User: Which surface of its target does this 89-residue minibinder cover? The target is the transcriptional regulatory protein TcrA from Planctomycetota, possibly just one domain of it.

Target: MEESLSFKILIVEDQRALRMVMSRLLTKLGHQVEAVESGPAAIAALDQFCPEVIFSDISMPEMNGYELVRLLRQREELTGTYFVAMTGMGKQSDDDSVRDSRFDEHLVKPVDVERLQQLFEQLSRR

Starting binder: MKSEKEELAERFERLMPKFAKKYPGFAEKLRELFERAYFKNLTWMLELIIDVIEIMSENPDDFDAEDFEQVYRVLDDMDDRAKPSEARR

Predicted structure:
């Protein structure tokens, strides 16, 4: 019995309202979702939740998304995890300096539902 | 029988009187958005708007005006990017 389009997702987003909306959207798309407000909270959540996909905001106080992904990539249990950067206002101002292999994909906030469905469809084929 | 979106619209209208008393400006914006999504047959958006109303109604002290503006902006952008879908009977 397979639920091929249900992923374990961690959302890291410091804005409460956006965190709520994204969490509800992804849950309605059929996924198991945990949402946290910060990088340190994301690290703590890994003790109880092993995500297959992580959506992380880039602009967060104290620990930004680039710092977070650098730390999380050191964890062996997350080797197969797909990391998605969430950016605001279109492109990042420093695309060349921050575009690297640490994130598997970059999405503009708020994310396009069609793009999200395409992403999960692609991930299900793997 | 009523369609899925007609059932969602009835649920929306049952929630709105109490919600609008607490959040009149935000309620007006969500109604406008709900109507747009309704005409586009975006049932996932209708459900999402209803979820927002329920969450905010159940947690009235957890949200301020900036939160409302951010929620609306997110939902509005999602609706704007979504393609209309076929209506169900």
């Amino acid at each position: 019995m397979e639920e091929s389009l249900s992923f374990k997702i961690l959302i890291v987003e410091d804005q409460r309202a956006l965190r709520m909306v994204m969490s509800r959207l992804l849950t309605k798309l059929g996924h198991q979702v945990e949402a946290v407000e910060s990088g340190p909270a994301a690290i703590a959540a890994l003790d109880q939740f092993c995500p297959e996909v992580i959506f992380s905001d880039i602009s967060m106080p104290e620990m930004n998304g680039y710092e977070l992904v650098r730390l999380l990539r050191q964890r062996e249990e997350l080797t197969g995890t797909y990391f998605v950067a969430m950016t605001g206002m279109g492109k990042q101002s420093d695309d060349d300096s921050v575009r690297d292999s640490r994130f598997d994909e970059h999405l503009v906030k708020p994310v396009d539902v069609e793009r999200l469905q395409q992403l999960f469809e692609q991930l299900s084929r793997r | 029988m009523k369609s899925e979106k007609e059932e969602l619209a009835e649920r929306f209208e049952r929630l709105m009187p109490k919600f609008a008393k607490k959040y009149p400006g935000f309620a007006e914006k969500l109604r406008e958005l709900f109507e747009r999504a309704y005409f586009k047959n975006l049932t996932w958006m209708l459900e999402l708007i209803i979820d927002v109303i329920e969450i905010m109604s159940e947690n009235p002290d957890d949200f301020d005006a900036e939160d409302f503006e951010q929620v609306y902006r997110v939902l509005d952008d999602m609706d704007d990017r979504a393609k209309p879908s076929e209506a169900r009977r």

Model: It covers a helix running from about R16 to K28, plus the nearby P110 and V113. That surface mixes hydrophobic residues (A17, L18, M20, V21, L25) with positive ones (R16, R24, K28). The binder meets it with helices 3 and 4 and the loop between them. All structures and binding effects here are computed, not measured.

User: Each round mutates the best design so far, the reference. True or false: L48E with I55W changes predicted binding very little.

Model: False; it deteriorates sharply. In helix 3, L48 rests on the target's R24 and L25, and I55 on M20 and R24. The variant has no reliable pose. A charge beside L25 or an oversized ring beside M20 could be responsible, but the two are not separated.

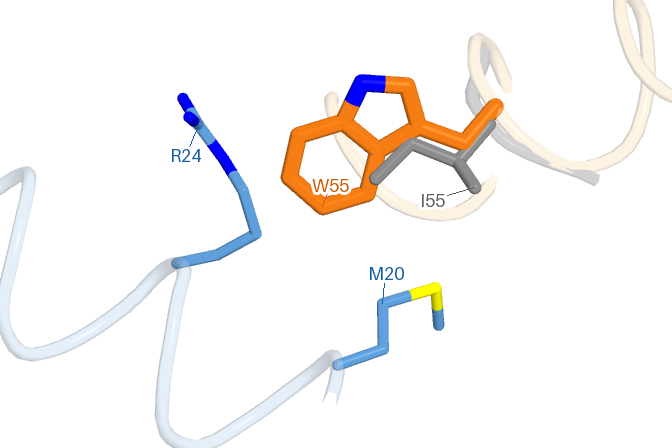
I55W laid onto the earlier pose beside M20 and R24, with the old side chain gray, the new one orange and target residues blue. The close-ups each come from a single predicted structure, whose polar contacts are dashed; the description keeps to bonds found in a majority of the models.

User: Gain, loss or no change from D62E with M78L?

Model: No change is predicted. The binder's loop residue 62 keeps its backbone hydrogen bond to the target's R16, while residue 78 in helix 4 trades P110 for L25. Binder F63 picks up R16 and V74 loses P110, so the exchanges may cancel. The reference stays.

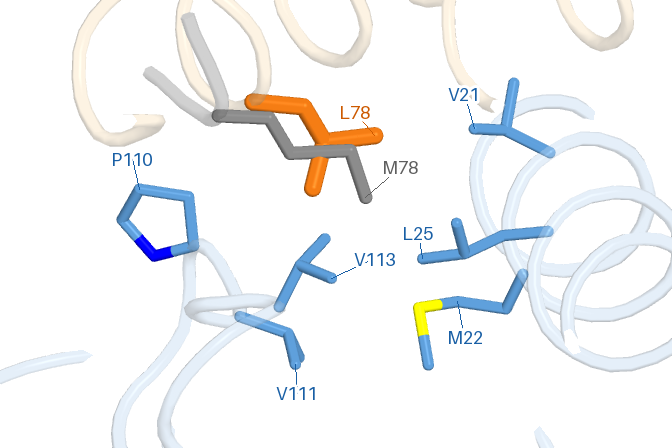
M78L with target residues V21, M22, L25, P110, V111 and V113.

User: Is the binder improved by L75V?

Model: It appears not; predicted binding worsens greatly. L75 in helix 4 only grazes the target's V21, so that contact hardly explains why the pose becomes uncertain. Valine is shorter and less suited to helices, and may undermine the binder's own packing.

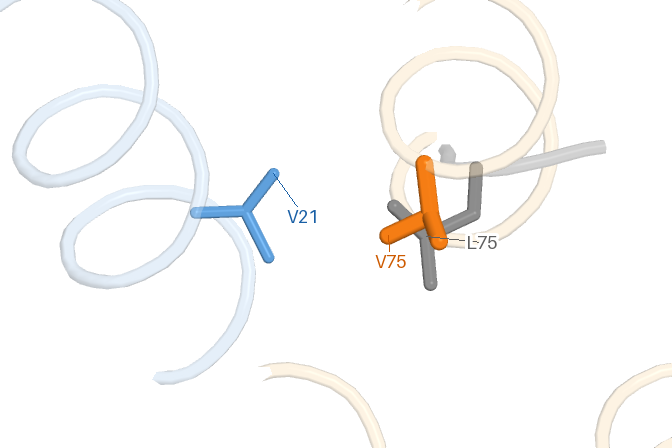
L75V beside the target's V21.

User: Is E47R predicted to improve on the reference?

Model: No, it is a step backward. E47 in helix 3 lies against the target's K28 and forms a salt bridge with it. The variant has no dependable pose, plausibly because arginine turns that attraction into repulsion.

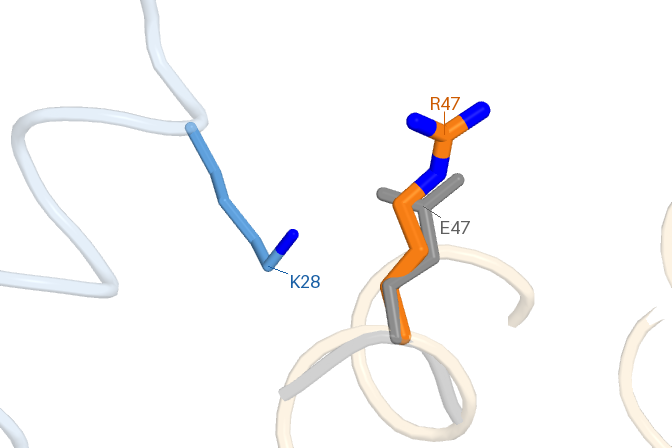
E47R laid onto the earlier pose beside the target's K28.

User: True or false: D62W leaves predicted binding much as it is.

Model: False; it deteriorates. D62 bonds to the target's R16 through the backbone, which tryptophan could do in principle, yet no trustworthy pose emerges. The large ring may fit this loop poorly.

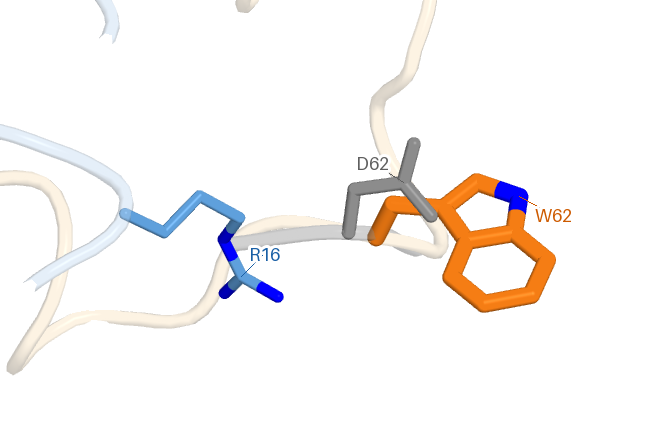
D62W laid onto the earlier pose beside the target's R16.

User: Gain, loss or no change from W44E, D62E and V71T together?

Model: A large predicted loss, with no convincing pose. W44 in helix 3 covers the target's V113, and V71 in helix 4 covers A17 and V21. D62E was tolerated earlier, so suspicion falls on making these two hydrophobic contacts more polar, though neither is isolated.

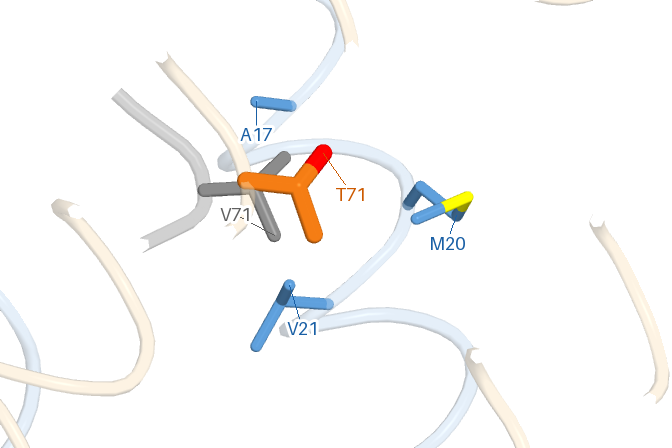
V71T with target residues A17, M20 and V21.

User: Do V74I and R81K improve the binder?

Model: It appears so; predicted binding improves. Both sit in helix 4. I74 keeps the target's L18 and V21, although it and binder M78 lose P110. Where R81 only brushed V108, P110 and D112, K81 hydrogen-bonds to the P110 backbone and leans on D112. Binder F63 also gains R16. A fuller hydrophobic side chain or the new bond could explain the gain, and both mutations enter the reference.

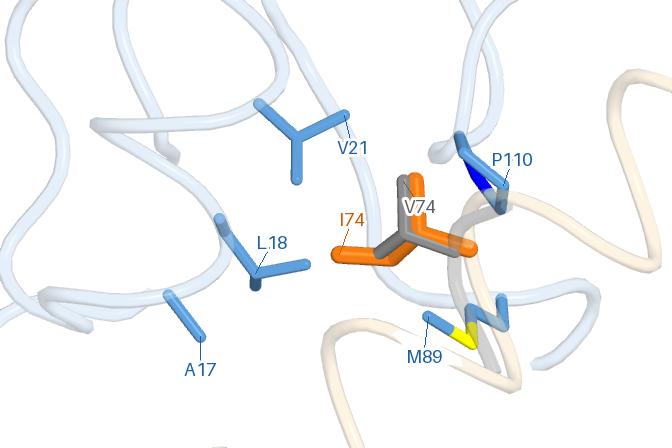
V74I with target residues A17, L18, V21, M89 and P110.

User: Is the variant with I55Y, D62L and D67Q predicted to beat that reference?

Model: Yes, it is an improvement. Y55 lies on the target's M20 and R24 as isoleucine did, and L62 retains the backbone bond to R16. Residue 67 in helix 4 only skims R16 and A17, before and after. Binder D51 even loses its salt bridge to K28, so the contacts do not explain the gain. Tyrosine's flat face may suit methionine and arginine, but no single mutation can take credit. All three carry forward.

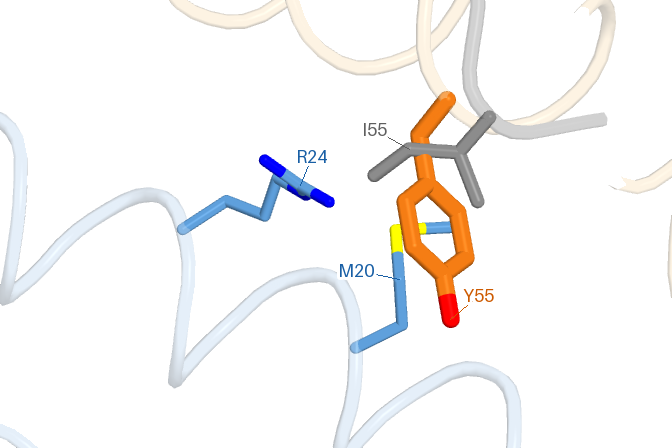
I55Y with target residues M20 and R24.

User: True or false: L48F with D51E makes little difference to predicted binding.

Model: False; it deteriorates badly. L48 sits on the target's R24 and L25, while D51, one turn along, touches K28 and forms a salt bridge with R24. Both mutations keep the chemical character but add size, and the pose becomes unreliable. This patch may have little spare room.

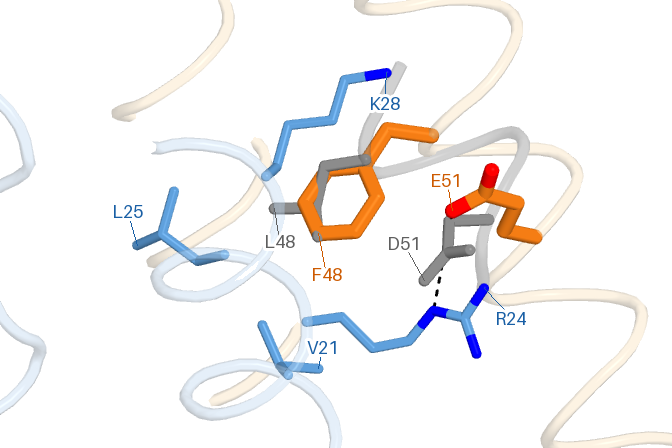
L48F and D51E with target residues V21, R24, L25 and K28.

User: Gain, loss or no change from L62E, V71T and S85T?

Model: A large loss is predicted, and the binder sits differently. Residue 62 loses its bond to the target's R16. V71 pressed on A17 and M20, whereas T71 just grazes A17 and V21. Loop residue 85 makes no lasting contact either way. V71T now features in two large losses, suggesting that a hydroxyl suits this nonpolar spot poorly, though it never appears alone.

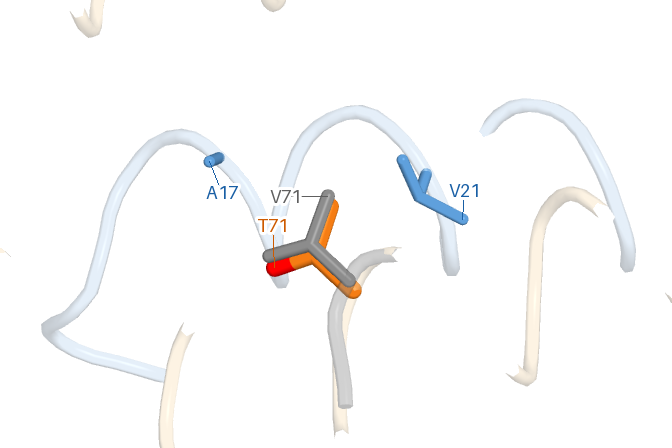
V71T beside the target's A17 and V21, with the old binder laid onto the new pose.

User: Is the binder improved by L75E?

Model: It appears not; predicted binding becomes much worse. L75 still has only slight contact with the target's V21, yet glutamate, like valine, leaves no credible pose. Together they suggest that leucine's size and hydrophobicity support the binding face from within.

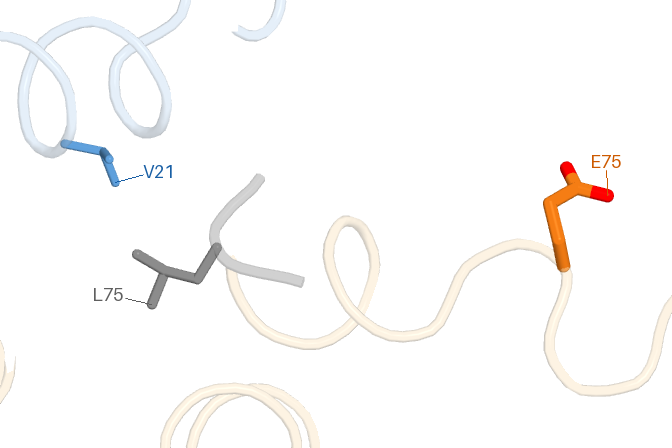
L75E laid onto the earlier pose beside the target's V21.

User: Is L30F predicted to be an advance on the reference?

Model: Yes, an improvement. Residue 30 in helix 2 has no persistent target contact as either side chain, but binder Q67 now settles against the target's R16. The effect is presumably indirect, perhaps through firmer packing inside the binder. F30 joins the reference.

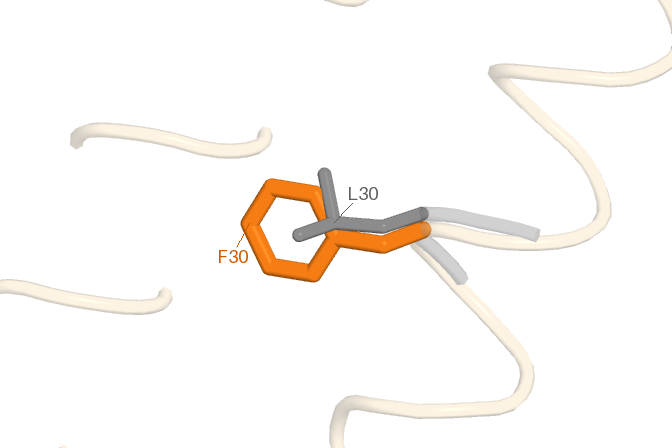
L30F, with no target residue close enough to be drawn.

User: True or false: F39R with K83R changes predicted binding very little.

Model: True. Residue 39 in helix 2 stays off the target. Loop residue 83 goes from brushing the target's E114 to forming a salt bridge with it, and binder V71 gains V21. The bridge may be too exposed to water to add much. The reference stays.

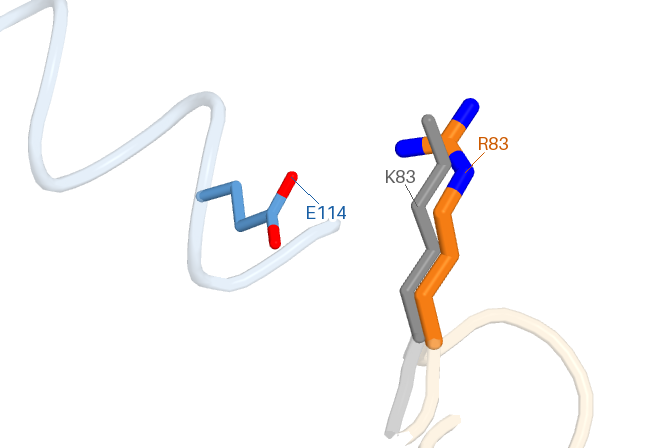
K83R beside the target's E114.

User: Gain, loss or no change from K2P, E6Q and K83R?

Model: No change is predicted. Residues 2 and 6, near the binder's N-terminus, make no steady target contact. R83 again pairs with the target's E114, while binder Q67 slips off R16. Once more the extra bridge comes without a net benefit.

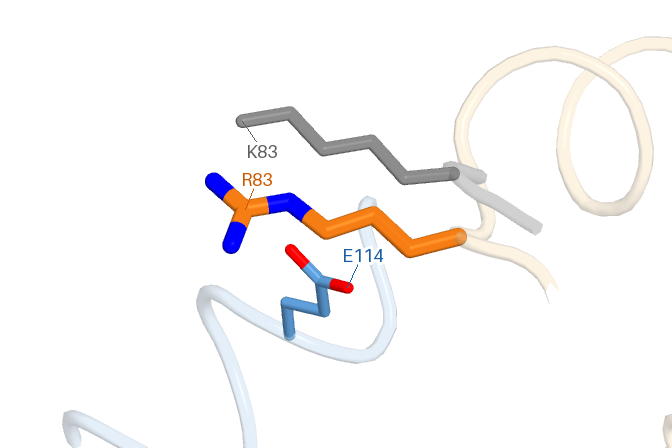
K83R with target residue E114.

User: Do K5A and K18R improve the binder?

Model: It appears not; predicted binding stays about level. Both lie in helix 1 and neither engages the target, before or after. Binder V71 adds a contact with the target's V21, to no evident effect.

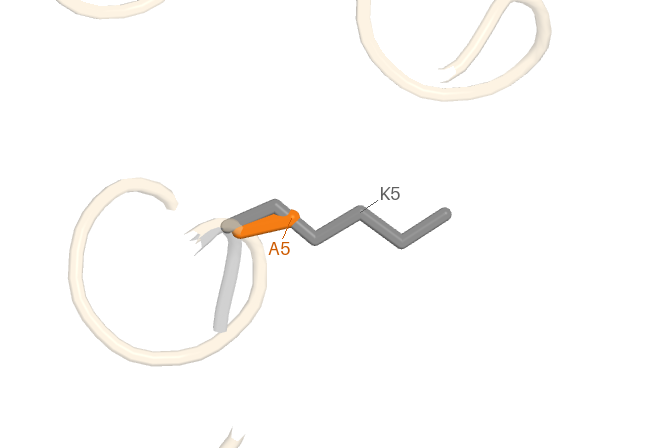
K5A, with no target residue near enough to be drawn.

User: Are W44F, K83R and R88A together predicted to outdo the reference?

Model: No, they come out roughly equal. W44 covers the target's L25 and V113, and F44 keeps both while adding K28 and L29. A smaller aromatic ring therefore seems adequate here. Loop residues R83 and A88 hold no steady contact, so the bridge to E114 is not dependable. The reference stays.

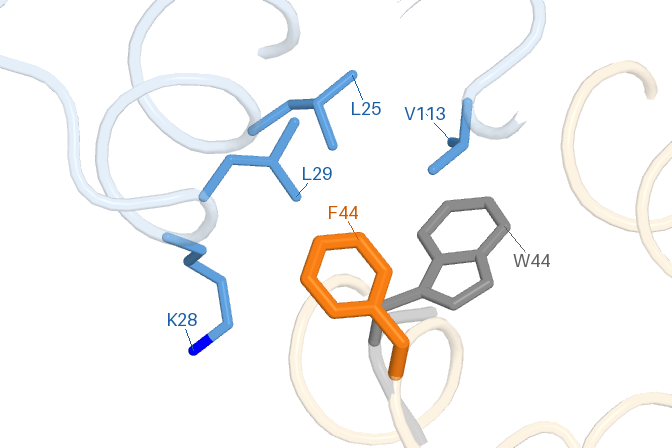
W44F with target residues L25, K28, L29 and V113.

User: Which design comes out best overall?

Model: The one carrying L30F, I55Y, D62L, D67Q, V74I and R81K. It is predicted to bind far better than the start, and its modelled interface is confident.

Final binder: MKSEKEELAERFERLMPKFAKKYPGFAEKFRELFERAYFKNLTWMLELIIDVIEYMSENPDLFDAEQFEQVYRILDDMDDKAKPSEARR

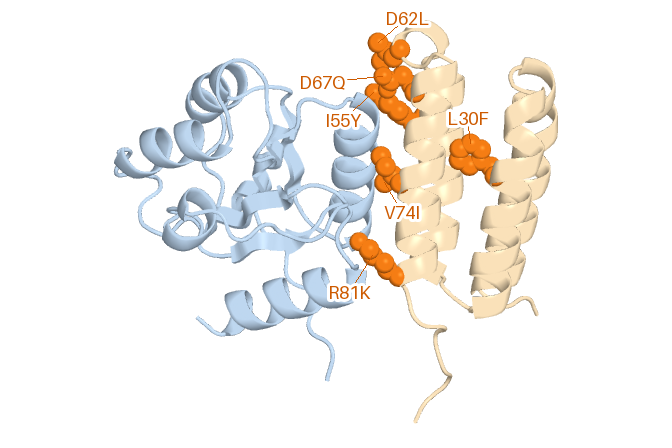
The final complex, with the target pale blue, the binder pale orange and side chains that differ from the start as orange spheres.

User: What does this target want from a binder?

Model: The predictions favor hydrophobic cover for its helix, edged with polar contacts. In the binder's helix 3, that means an aromatic residue at 44 over L25 and V113, leucine at 48 on R24 and L25, and aspartate at 51 paired with R24. V52, Y55 and M56 gather around M20.

In the loop, L62 and F63 meet R16, with position 62 supplying a backbone hydrogen bond. In helix 4, Q67 touches R16 and bonds to the A17 backbone, while nonpolar V71 and I74 together cover A17, L18, M20 and V21. I74, D77 and M78 rest on P110, and K81 bonds to its backbone. Leucine at 75 and phenylalanine at 30 are also favored, probably as internal support.

The predictions disfavor arginine at 47 facing K28, tryptophan at 62, and valine or glutamate at 75. Less certainly, because these mutations come in groups, they argue against polar replacements at 44, 48 and 71, tryptophan at 55, and enlarging 48 and 51 together. Mutating helix 1 or reaching for E114 brings no predicted gain.